# Mutating a minibinder against a DUF5667 domain-containing protein

The target is a DUF5667 domain-containing protein: MSSQLKFYNSPKVSERKFYIGERILPDHVFYPLLMIADKIILKVSTGNRKIYVKIRLADDRLYSAEMLLEKNQEGLALSTMTKSQKYLITAAQDFLGSSTKSDLVRKDLLIALEDNMTELEKCQKEFKNIDANPINDLLIESSVLIGQIKD

The starting binder: QFNFNLKDLDDLERQFGAFVLIKEVADYLLENGDEDDLEMFSSKEDIIAWRDNSIKMMREIWSKLSPEVQKEIIARVKSPEKKKALLALL

Structure prediction before any mutation:
Amino acid sequence: MSSQLKFYNSPKVSERKFYIGERILPDHVFYPLLMIADKIILKVSTGNRKIYVKIRLADDRLYSAEMLLEKNQEGLALSTMTKSQKYLITAAQDFLGSSTKSDLVRKDLLIALEDNMTELEKCQKEFKNIDANPINDLLIESSVLIGQIKD
Amino acid sequence: QFNFNLKDLDDLERQFGAFVLIKEVADYLLENGDEDDLEMFSSKEDIIAWRDNSIKMMREIWSKLSPEVQKEIIARVKSPEKKKALLALL
């Protein structure tokens, strides 16, 4: 299995928006600051902590993608769904590459992978204008990784 | 991740500061960003648009700030070079 995921470039946001609300979504002018903060947190996280940080980020991205679909922003939603599952794919790769494999982390990571895949399949059905099939490659890769984590 | 509550930004002065931060970060990325830093953008032009929009917002908010608050903001800028650059943008 490839150890290098091809991260898609973020889609161009023709005009970033400033709004007051519950969550800063990818269309928000402040969103790149949040992404930078997440990268810093990941950079200073190691071992199992980094795996759990990635699980949390995947969950956060999935929630944001669901909100973007409610706003009919399918392009940003697809990009955000992709980022969500890629955090889990790289967490799985971190686990498989670890010299010490905790049974608790294995269990939590498997649950996170399977739950996120289920929710992404539900989200894919909500697309009306653009093709969400690119998610399928990530689901296939995740299935392979689940098999490897179980071994 | 920053503990960043969007409701903390209903204050115009805090909004102004946030947009100044964006402008500074965008300038840094344009000069010094590596591939990891830049992946969240579609292109260099996307970073420039992000910065330019932030400057537009800085100007709009500045016009709504009282002269007293404007003086306080300027007084907090330590560097004479940064102070001059800020005033030139506004």

Every structure and binding outcome here is a computed prediction, and none has been measured.

## 1. F2G+F19A+L21T+E39Q

The starting binder is our first template, the design to beat. Its Phe2 rests on target Ala37, Phe19 on target Phe18, Val29 and Phe30, and Leu21 on target Leu33, while Glu39 only grazes the target.

The variant's predicted grip loosens sharply, and the template stays. No reliable placement emerges, but trimming so many hydrophobic side chains probably removes too much buried surface.

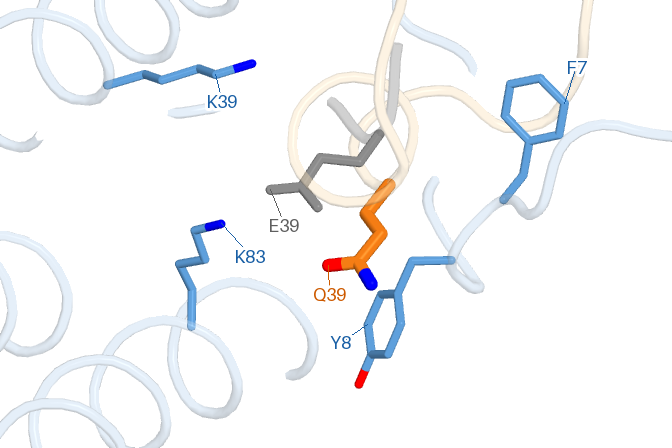
E39Q near target Phe7, Tyr8, Lys39 and Lys83, with the old side chain gray, the new one orange and target residues blue. Only one of the repeated predictions is pictured each time, with dashes for its possible hydrogen bonds; the text follows the consensus of the predictions, so the two can differ.

## 2. L21F+E39Y

Binder Leu21, in the first helix, touches target Leu33. The loop residue Glu39 brushes target Phe7, Asn9, Ser10 and Lys83.

When this pair is modeled, the complex is destabilized, so neither mutation is kept. Phe21 still meets target Leu33, Tyr39 finds target Met35, and binder Gln1 reaches target Arg56. These contacts don't explain the decline.

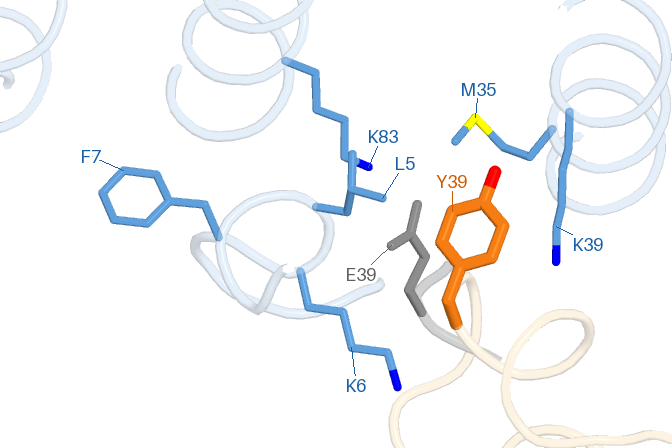
E39Y with target Phe7, Met35, Lys39 and Lys83.

## 3. I22A+V25W+S42K+A49E

Binder Ile22 sits against target Val29, Phe30 and Leu33, Val25 against target Leu33, and Ser42 against target Lys12. Ala49 has no steady partner.

Introducing these mutations is predicted to raise binding, and all four enter the template. Ala22 makes little contact, but Trp25 spans target Leu33, Ile36 and Ile40. Lys42 hydrogen-bonds to the backbone of target Ser10, and Glu49 touches target Val13, though binder Asp46 loses its salt bridge to target Arg16. A broad ring covering exposed hydrophobic side chains plausibly helps, but its share can't be separated out.

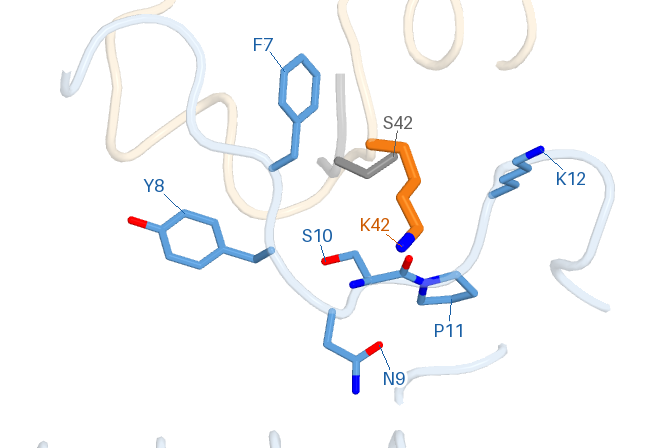
S42K beside target Ser10, Pro11 and Lys12.

## 4. F19L+D36G

Binder Phe19 now lies against target Phe18 and Phe30, and Asp36, in a loop, skims target Lys39.

In the prediction, this pair seems strongly unfavorable to binding, and it is dropped. The binder shifts, and Leu19 touches target Val29 and Phe30 but not Phe18. Leucine may be a poor substitute for a ring between two aromatics, or glycine may make the loop too flexible.

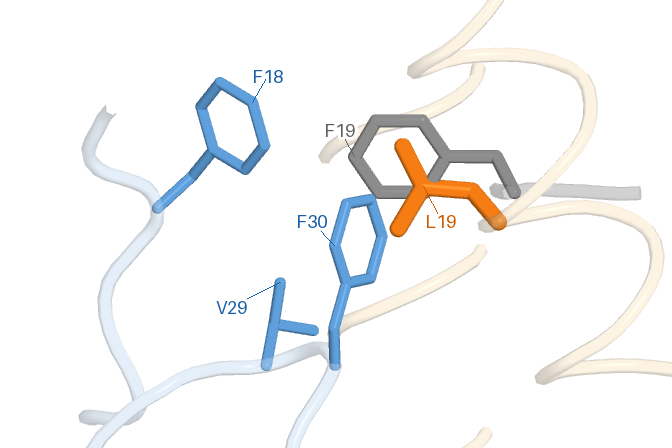
F19L among target Phe18, Val29 and Phe30.

## 5. E39D+F41Y

In the template, binder Glu39 forms a salt bridge with target Lys83 and a backbone hydrogen bond with target Ser10. Phe41 leans on target Val13 and Pro32.

This variant is predicted to be a much weaker binder, with no trustworthy docked structure, and is set aside. The shorter aspartate may fall short of the lysine, or tyrosine's hydroxyl may be awkward to bury.

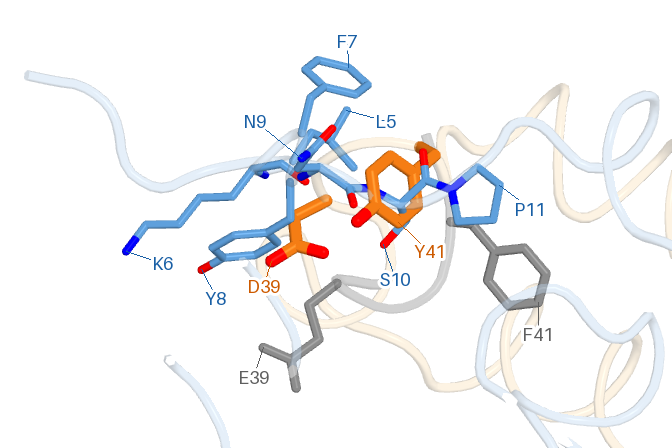
F41Y and E39D overlaid on the template's pose, near target Phe7, Asn9, Ser10 and Pro11.

## 6. M40F+F41Y

Binder Met40 nestles against target Pro32, Met35 and Ile36, with a backbone hydrogen bond to target Arg16. Phe41 again starts on target Val13 and Pro32.

The computed grip loosens greatly, so the template holds. The binder's position is uncertain, but a rigid ring may not fit where flexible methionine does. F41Y, shared with variant 5, is also a suspect.

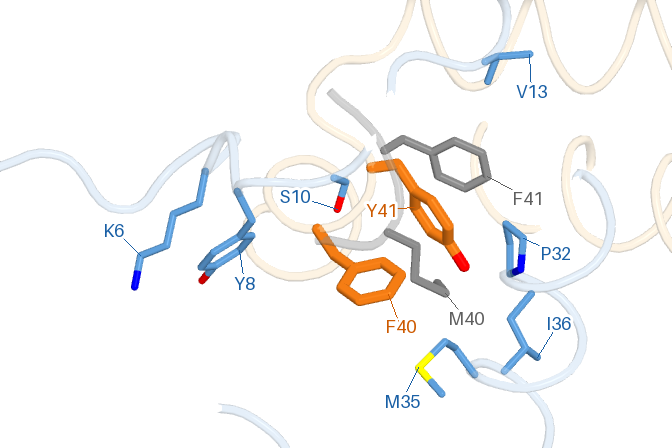
M40F and F41Y overlaid on the template's pose, with target Val13, Pro32, Met35 and Ile36.

## 7. Q15I+S54G

Binder Gln15, in the first helix, touches target Phe18. Ser54, in the second, has no lasting contact.

Modeling this pair stabilizes the complex, and both mutations are carried forward. Ile15 reaches target Phe18 and Ile20, while Gly54 just brushes target Val29. The binder resettles, bringing its Met57 onto target Lys17 and Val29 and its Ile61 onto target Phe18, although its Glu39 and Met40 give up backbone hydrogen bonds. Isoleucine likely suits this greasy patch better than a polar amide, and glycine may let the second helix approach more closely.

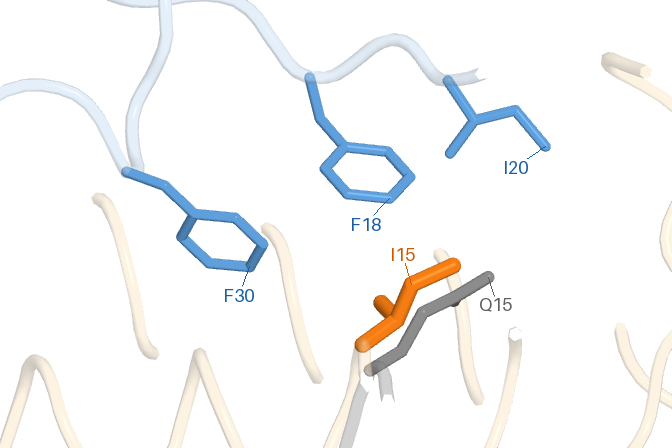
Q15I with target Phe18, Ile20 and Phe30.

## 8. L21V+A22W+D34Y+M57I

Binder Leu21 and Ala22 both touch target Leu33, and Met57 lies across target Lys17 and Val29. Asp34 has no steady contact.

Introducing this set is expected to lower binding substantially, and it is discarded. Trp22 meets target Val29, Phe30 and Leu33 and hydrogen-bonds to the Val29 backbone. However, neither Val21 nor Tyr34 engages the target, and Ile57 trades methionine's partners for target Phe18. The reach lost at 21 and 57 may outweigh what the tryptophan adds.

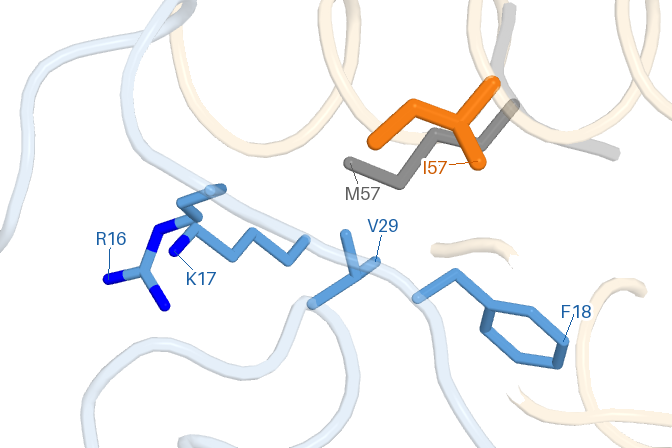
M57I near target Arg16, Lys17, Phe18 and Val29.

## 9. I15F+E49R

Binder Ile15 rests on target Phe18 and Ile20, and Glu49 now forms a salt bridge with target Lys12.

The pair appears highly unfavorable to predicted binding and goes no further. No dependable complex is found. Arginine would put a positive charge beside the target's lysine, and phenylalanine could be too bulky at 15.

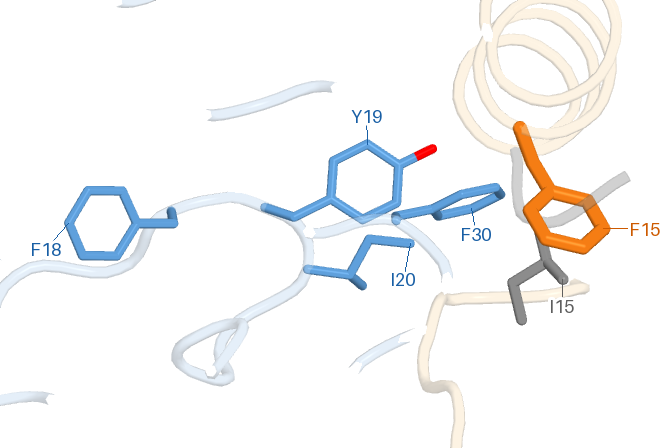
I15F with target Phe18, Tyr19, Ile20 and Phe30.

## 10. I15F+A18G+E49A+K84E

Besides changing Ile15 and Glu49 again, this variant alters binder Ala18, which touches target Phe30, and Lys84, which has no steady target contact.

It is computed to bind far more weakly than the template, which stays. Phe15 swaps target Ile20 for Phe30, Gly18 makes only glancing contact, and Ala49 cannot form the salt bridge. Glycine also tends to weaken helices, so there are several plausible causes.

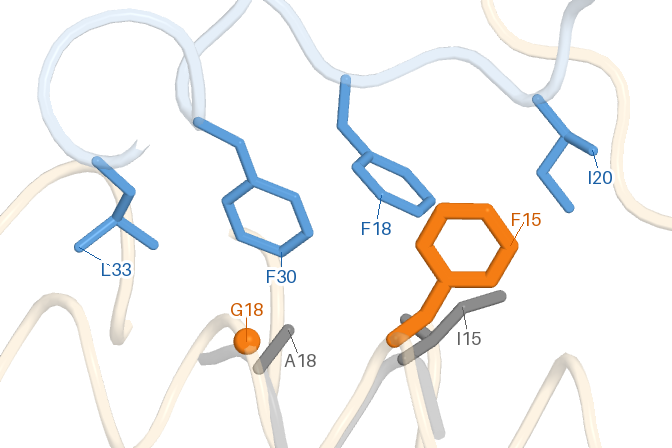
I15F and A18G with target Phe18, Ile20, Phe30 and Leu33.

## 11. A18W+A22R

These two small residues on the binder's first helix face the target, Ala18 against its Phe30 and Ala22 against its Leu33.

The predicted grip slackens dramatically, and both alanines remain. The model cannot place this variant convincingly. Tryptophan may crowd a close fit, and arginine brings charge to a hydrophobic surface.

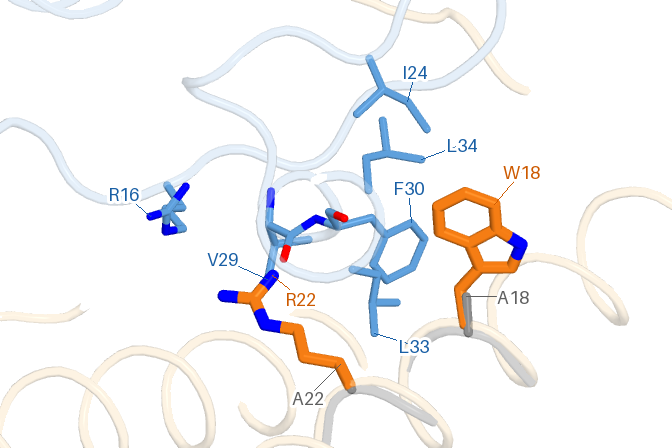
A18W and A22R overlaid on the template's pose, with target Val29, Phe30, Leu33 and Leu34.

## 12. F4M+D36F

Both positions are in binder loops. Phe4 contacts target Phe18 and Ile20, and Asp36 makes a backbone hydrogen bond with target Lys39.

With this pair modeled, the complex is stabilized, and the variant becomes the template. Met4 only grazes target Ile20, but Phe36 lies across target Lys39, Ile40 and Lys43. The pose adjusts, bringing binder Phe2 to target Phe18 and binder Leu38 to target Met35 and Ile36. Lysine has a long hydrocarbon stem, so the lysines and isoleucine probably offer the new ring a nonpolar shelf. F4M may contribute too.

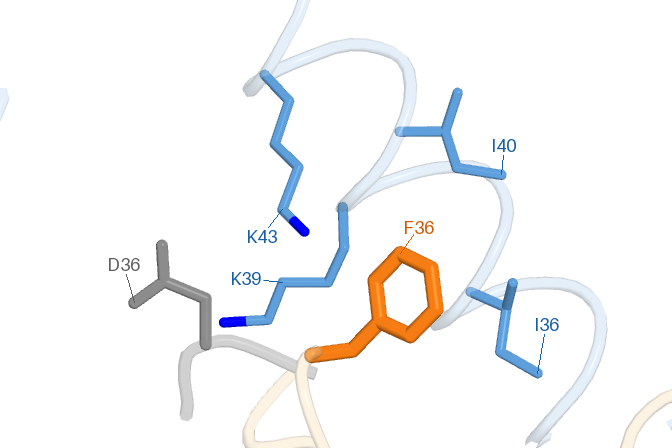
D36F with target Ile36, Lys39, Ile40 and Lys43.

## 13. I15N+W50Q

Binder Ile15 touches target Phe18. Trp50, in the second helix, covers target Pro32 and Leu33 and hydrogen-bonds to the backbone of target Val29.

Introducing these amides is predicted to cut binding steeply, and they are not kept. No credible pose results. Both mutations put smaller, polar groups against hydrophobic partners, which likely costs packing.

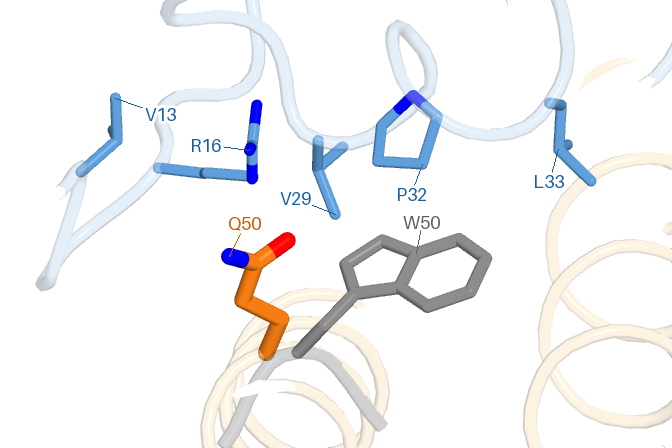
W50Q overlaid on the template's pose, with target Val29, Pro32 and Leu33.

## 14. L21M+F36K

Binder Leu21 meets target Leu33, and Phe36 covers target Lys39, Ile40 and Lys43.

This combination looks very unfavorable to modeled binding, so the template stands. Met21 keeps its partner, but Lys36 is left with just a backbone hydrogen bond to target Lys39. Binder Asp37 gains a salt bridge to that lysine, while binder Asp46 loses one to target Lys12. Replacing the ring with a positive charge among lysines is the likelier problem.

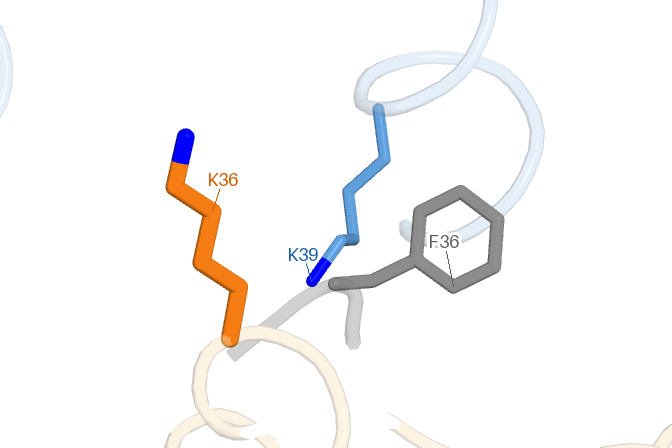
F36K beside target Lys39, with the old binder overlaid on the new pose.

## 15. F36D+W50Y

Binder Phe36, on the target's Lys39, Ile40 and Lys43, reverts to aspartate. Trp50, on the target's Pro32 and Leu33, becomes tyrosine.

The variant is predicted to be a far weaker binder and is dropped. The pose moves, Asp36 finds no steady partner, and binder Leu38 leaves target Met35 and Ile36. Tyr50 keeps the hydrogen bond to target Val29 and adds target Val13 and Arg16, but loses Leu33. Lost hydrophobic cover at either site could be responsible.

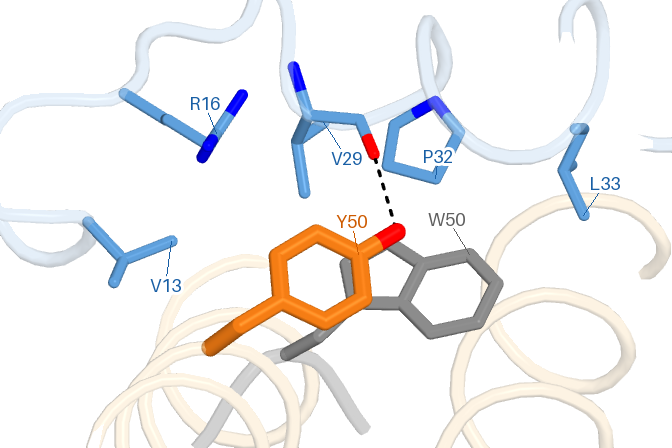
W50Y with target Val13, Arg16, Val29, Pro32 and Leu33.

## 16. I15F+W50Y

Here the Trp50 mutation is paired with one at binder Ile15, which sits against target Phe18.

The computed grip is much looser, leaving the template unchanged. Phe15 touches target Phe18 and Ile20, while Tyr50 again keeps the hydrogen bond and misses target Leu33. Binder Phe36 also slips off target Lys39 and Ile40. The altered rings may disturb how the whole binder sits, though neither is tested alone.

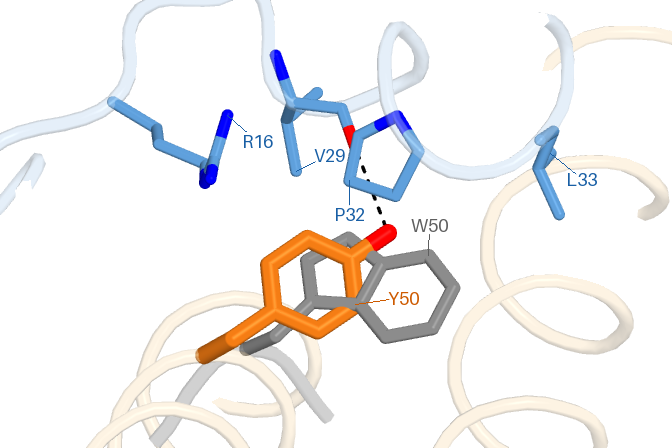
W50Y with target Arg16, Val29, Pro32 and Leu33.

## 17. F36M+D46Y+W50L+M57D

Binder Phe36 and Trp50 hold the contacts described above. Asp46 forms a salt bridge with target Lys12, and Met57 lies on target Lys17, Phe18 and Val29.

When these are modeled together, the complex is severely destabilized, and none is retained. Without a believable pose, the cause is open: the set removes both rings and an ion pair, and puts charge against a largely hydrophobic patch.

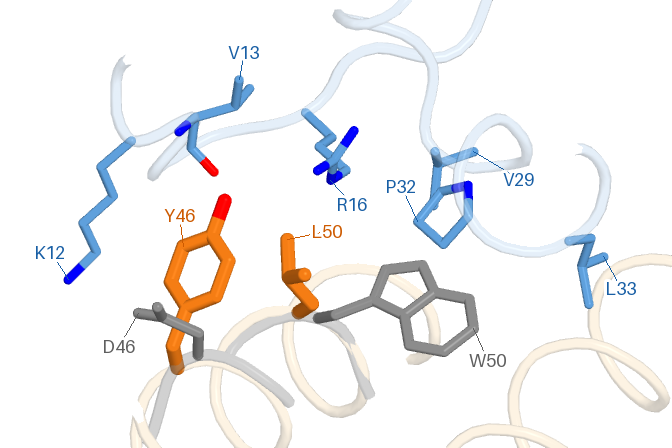
W50L and D46Y overlaid on the template's pose, with target Lys12, Val29, Pro32 and Leu33.

## 18. F19G+M40A+E49D+I61E

Binder Phe19 contacts target Phe18, Val29 and Phe30, and Met40 contacts target Tyr31, Pro32 and Met35. Glu49 pairs with target Lys12, and Ile61 touches target Phe18.

Introducing this set is expected to lower binding drastically, so the template stays. The binder shifts, Gly19 scarcely reaches target Phe30, and Ala40 loses target Tyr31. Asp49 misses the salt bridge, and Glu61 sets a charge against target Phe18. The losses probably add up.

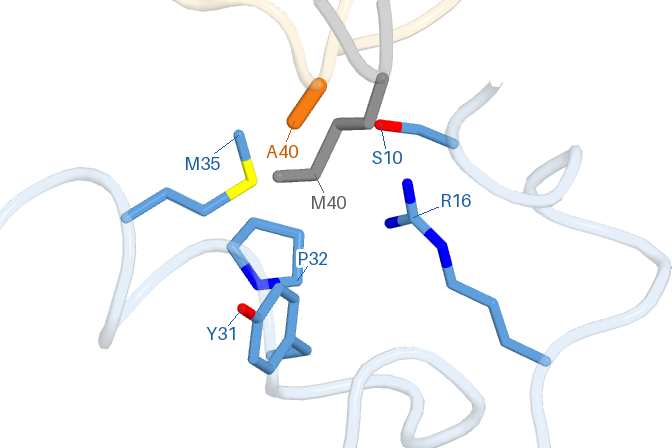
M40A with target Tyr31, Pro32 and Met35.

## What this target wants

The best design is variant 12, which carries F4M+Q15I+I22A+V25W+D36F+S42K+A49E+S54G. It is predicted to bind far better than the starting binder, with a confidently modeled interface.

Its sequence: QFNMNLKDLDDLERIFGAFVLAKEWADYLLENGDEFDLEMFKSKEDIIEWRDNGIKMMREIWSKLSPEVQKEIIARVKSPEKKKALLALL

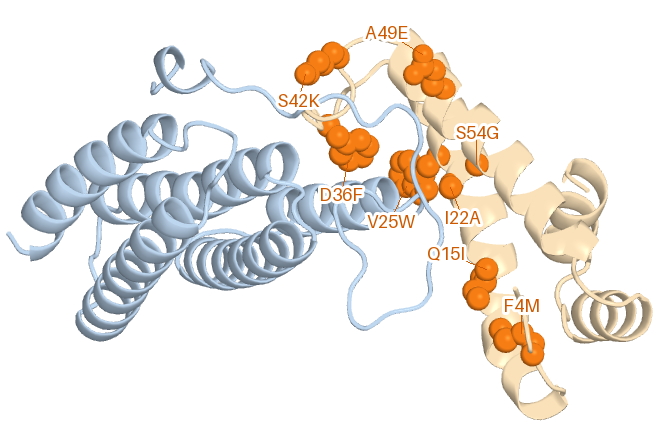
The final complex, with the target pale blue, the binder pale orange and side chains that differ from the start as orange spheres.

Mutations always came in groups, so preferences at single positions are inferences. Above all, the predictions favor broad hydrophobic coverage. Around target Phe18, Val29 and Phe30, they favor binder Ile15, an aromatic Phe19 and a long, flexible Met57, supported by Phe2 and Ile61. Small alanines at 18 and 22 and leucine at 21 complete the fit against target Phe30 and Leu33.

Along the target helix from Pro32 to Lys43, the favored binder residues are large rings at 25, 36 and 50, with Leu38, Met40 and Phe41 filling in. Trp50 offers both a backbone hydrogen bond and contact with target Leu33, a combination tyrosine does not reproduce. At the polar edge, binder Asp46 and Glu49 pair with target Lys12, while Lys42 and Asn53 hydrogen-bond to the target's backbone.

The predictions argue against shrinking binder Phe19 or Trp50, putting charge on the hydrophobic face or at 36, and giving up glutamate at 49. They also discourage bulk for its own sake: every variant with a new ring at binder position 15, 18, 21, 22 or 40 fares worse than its template.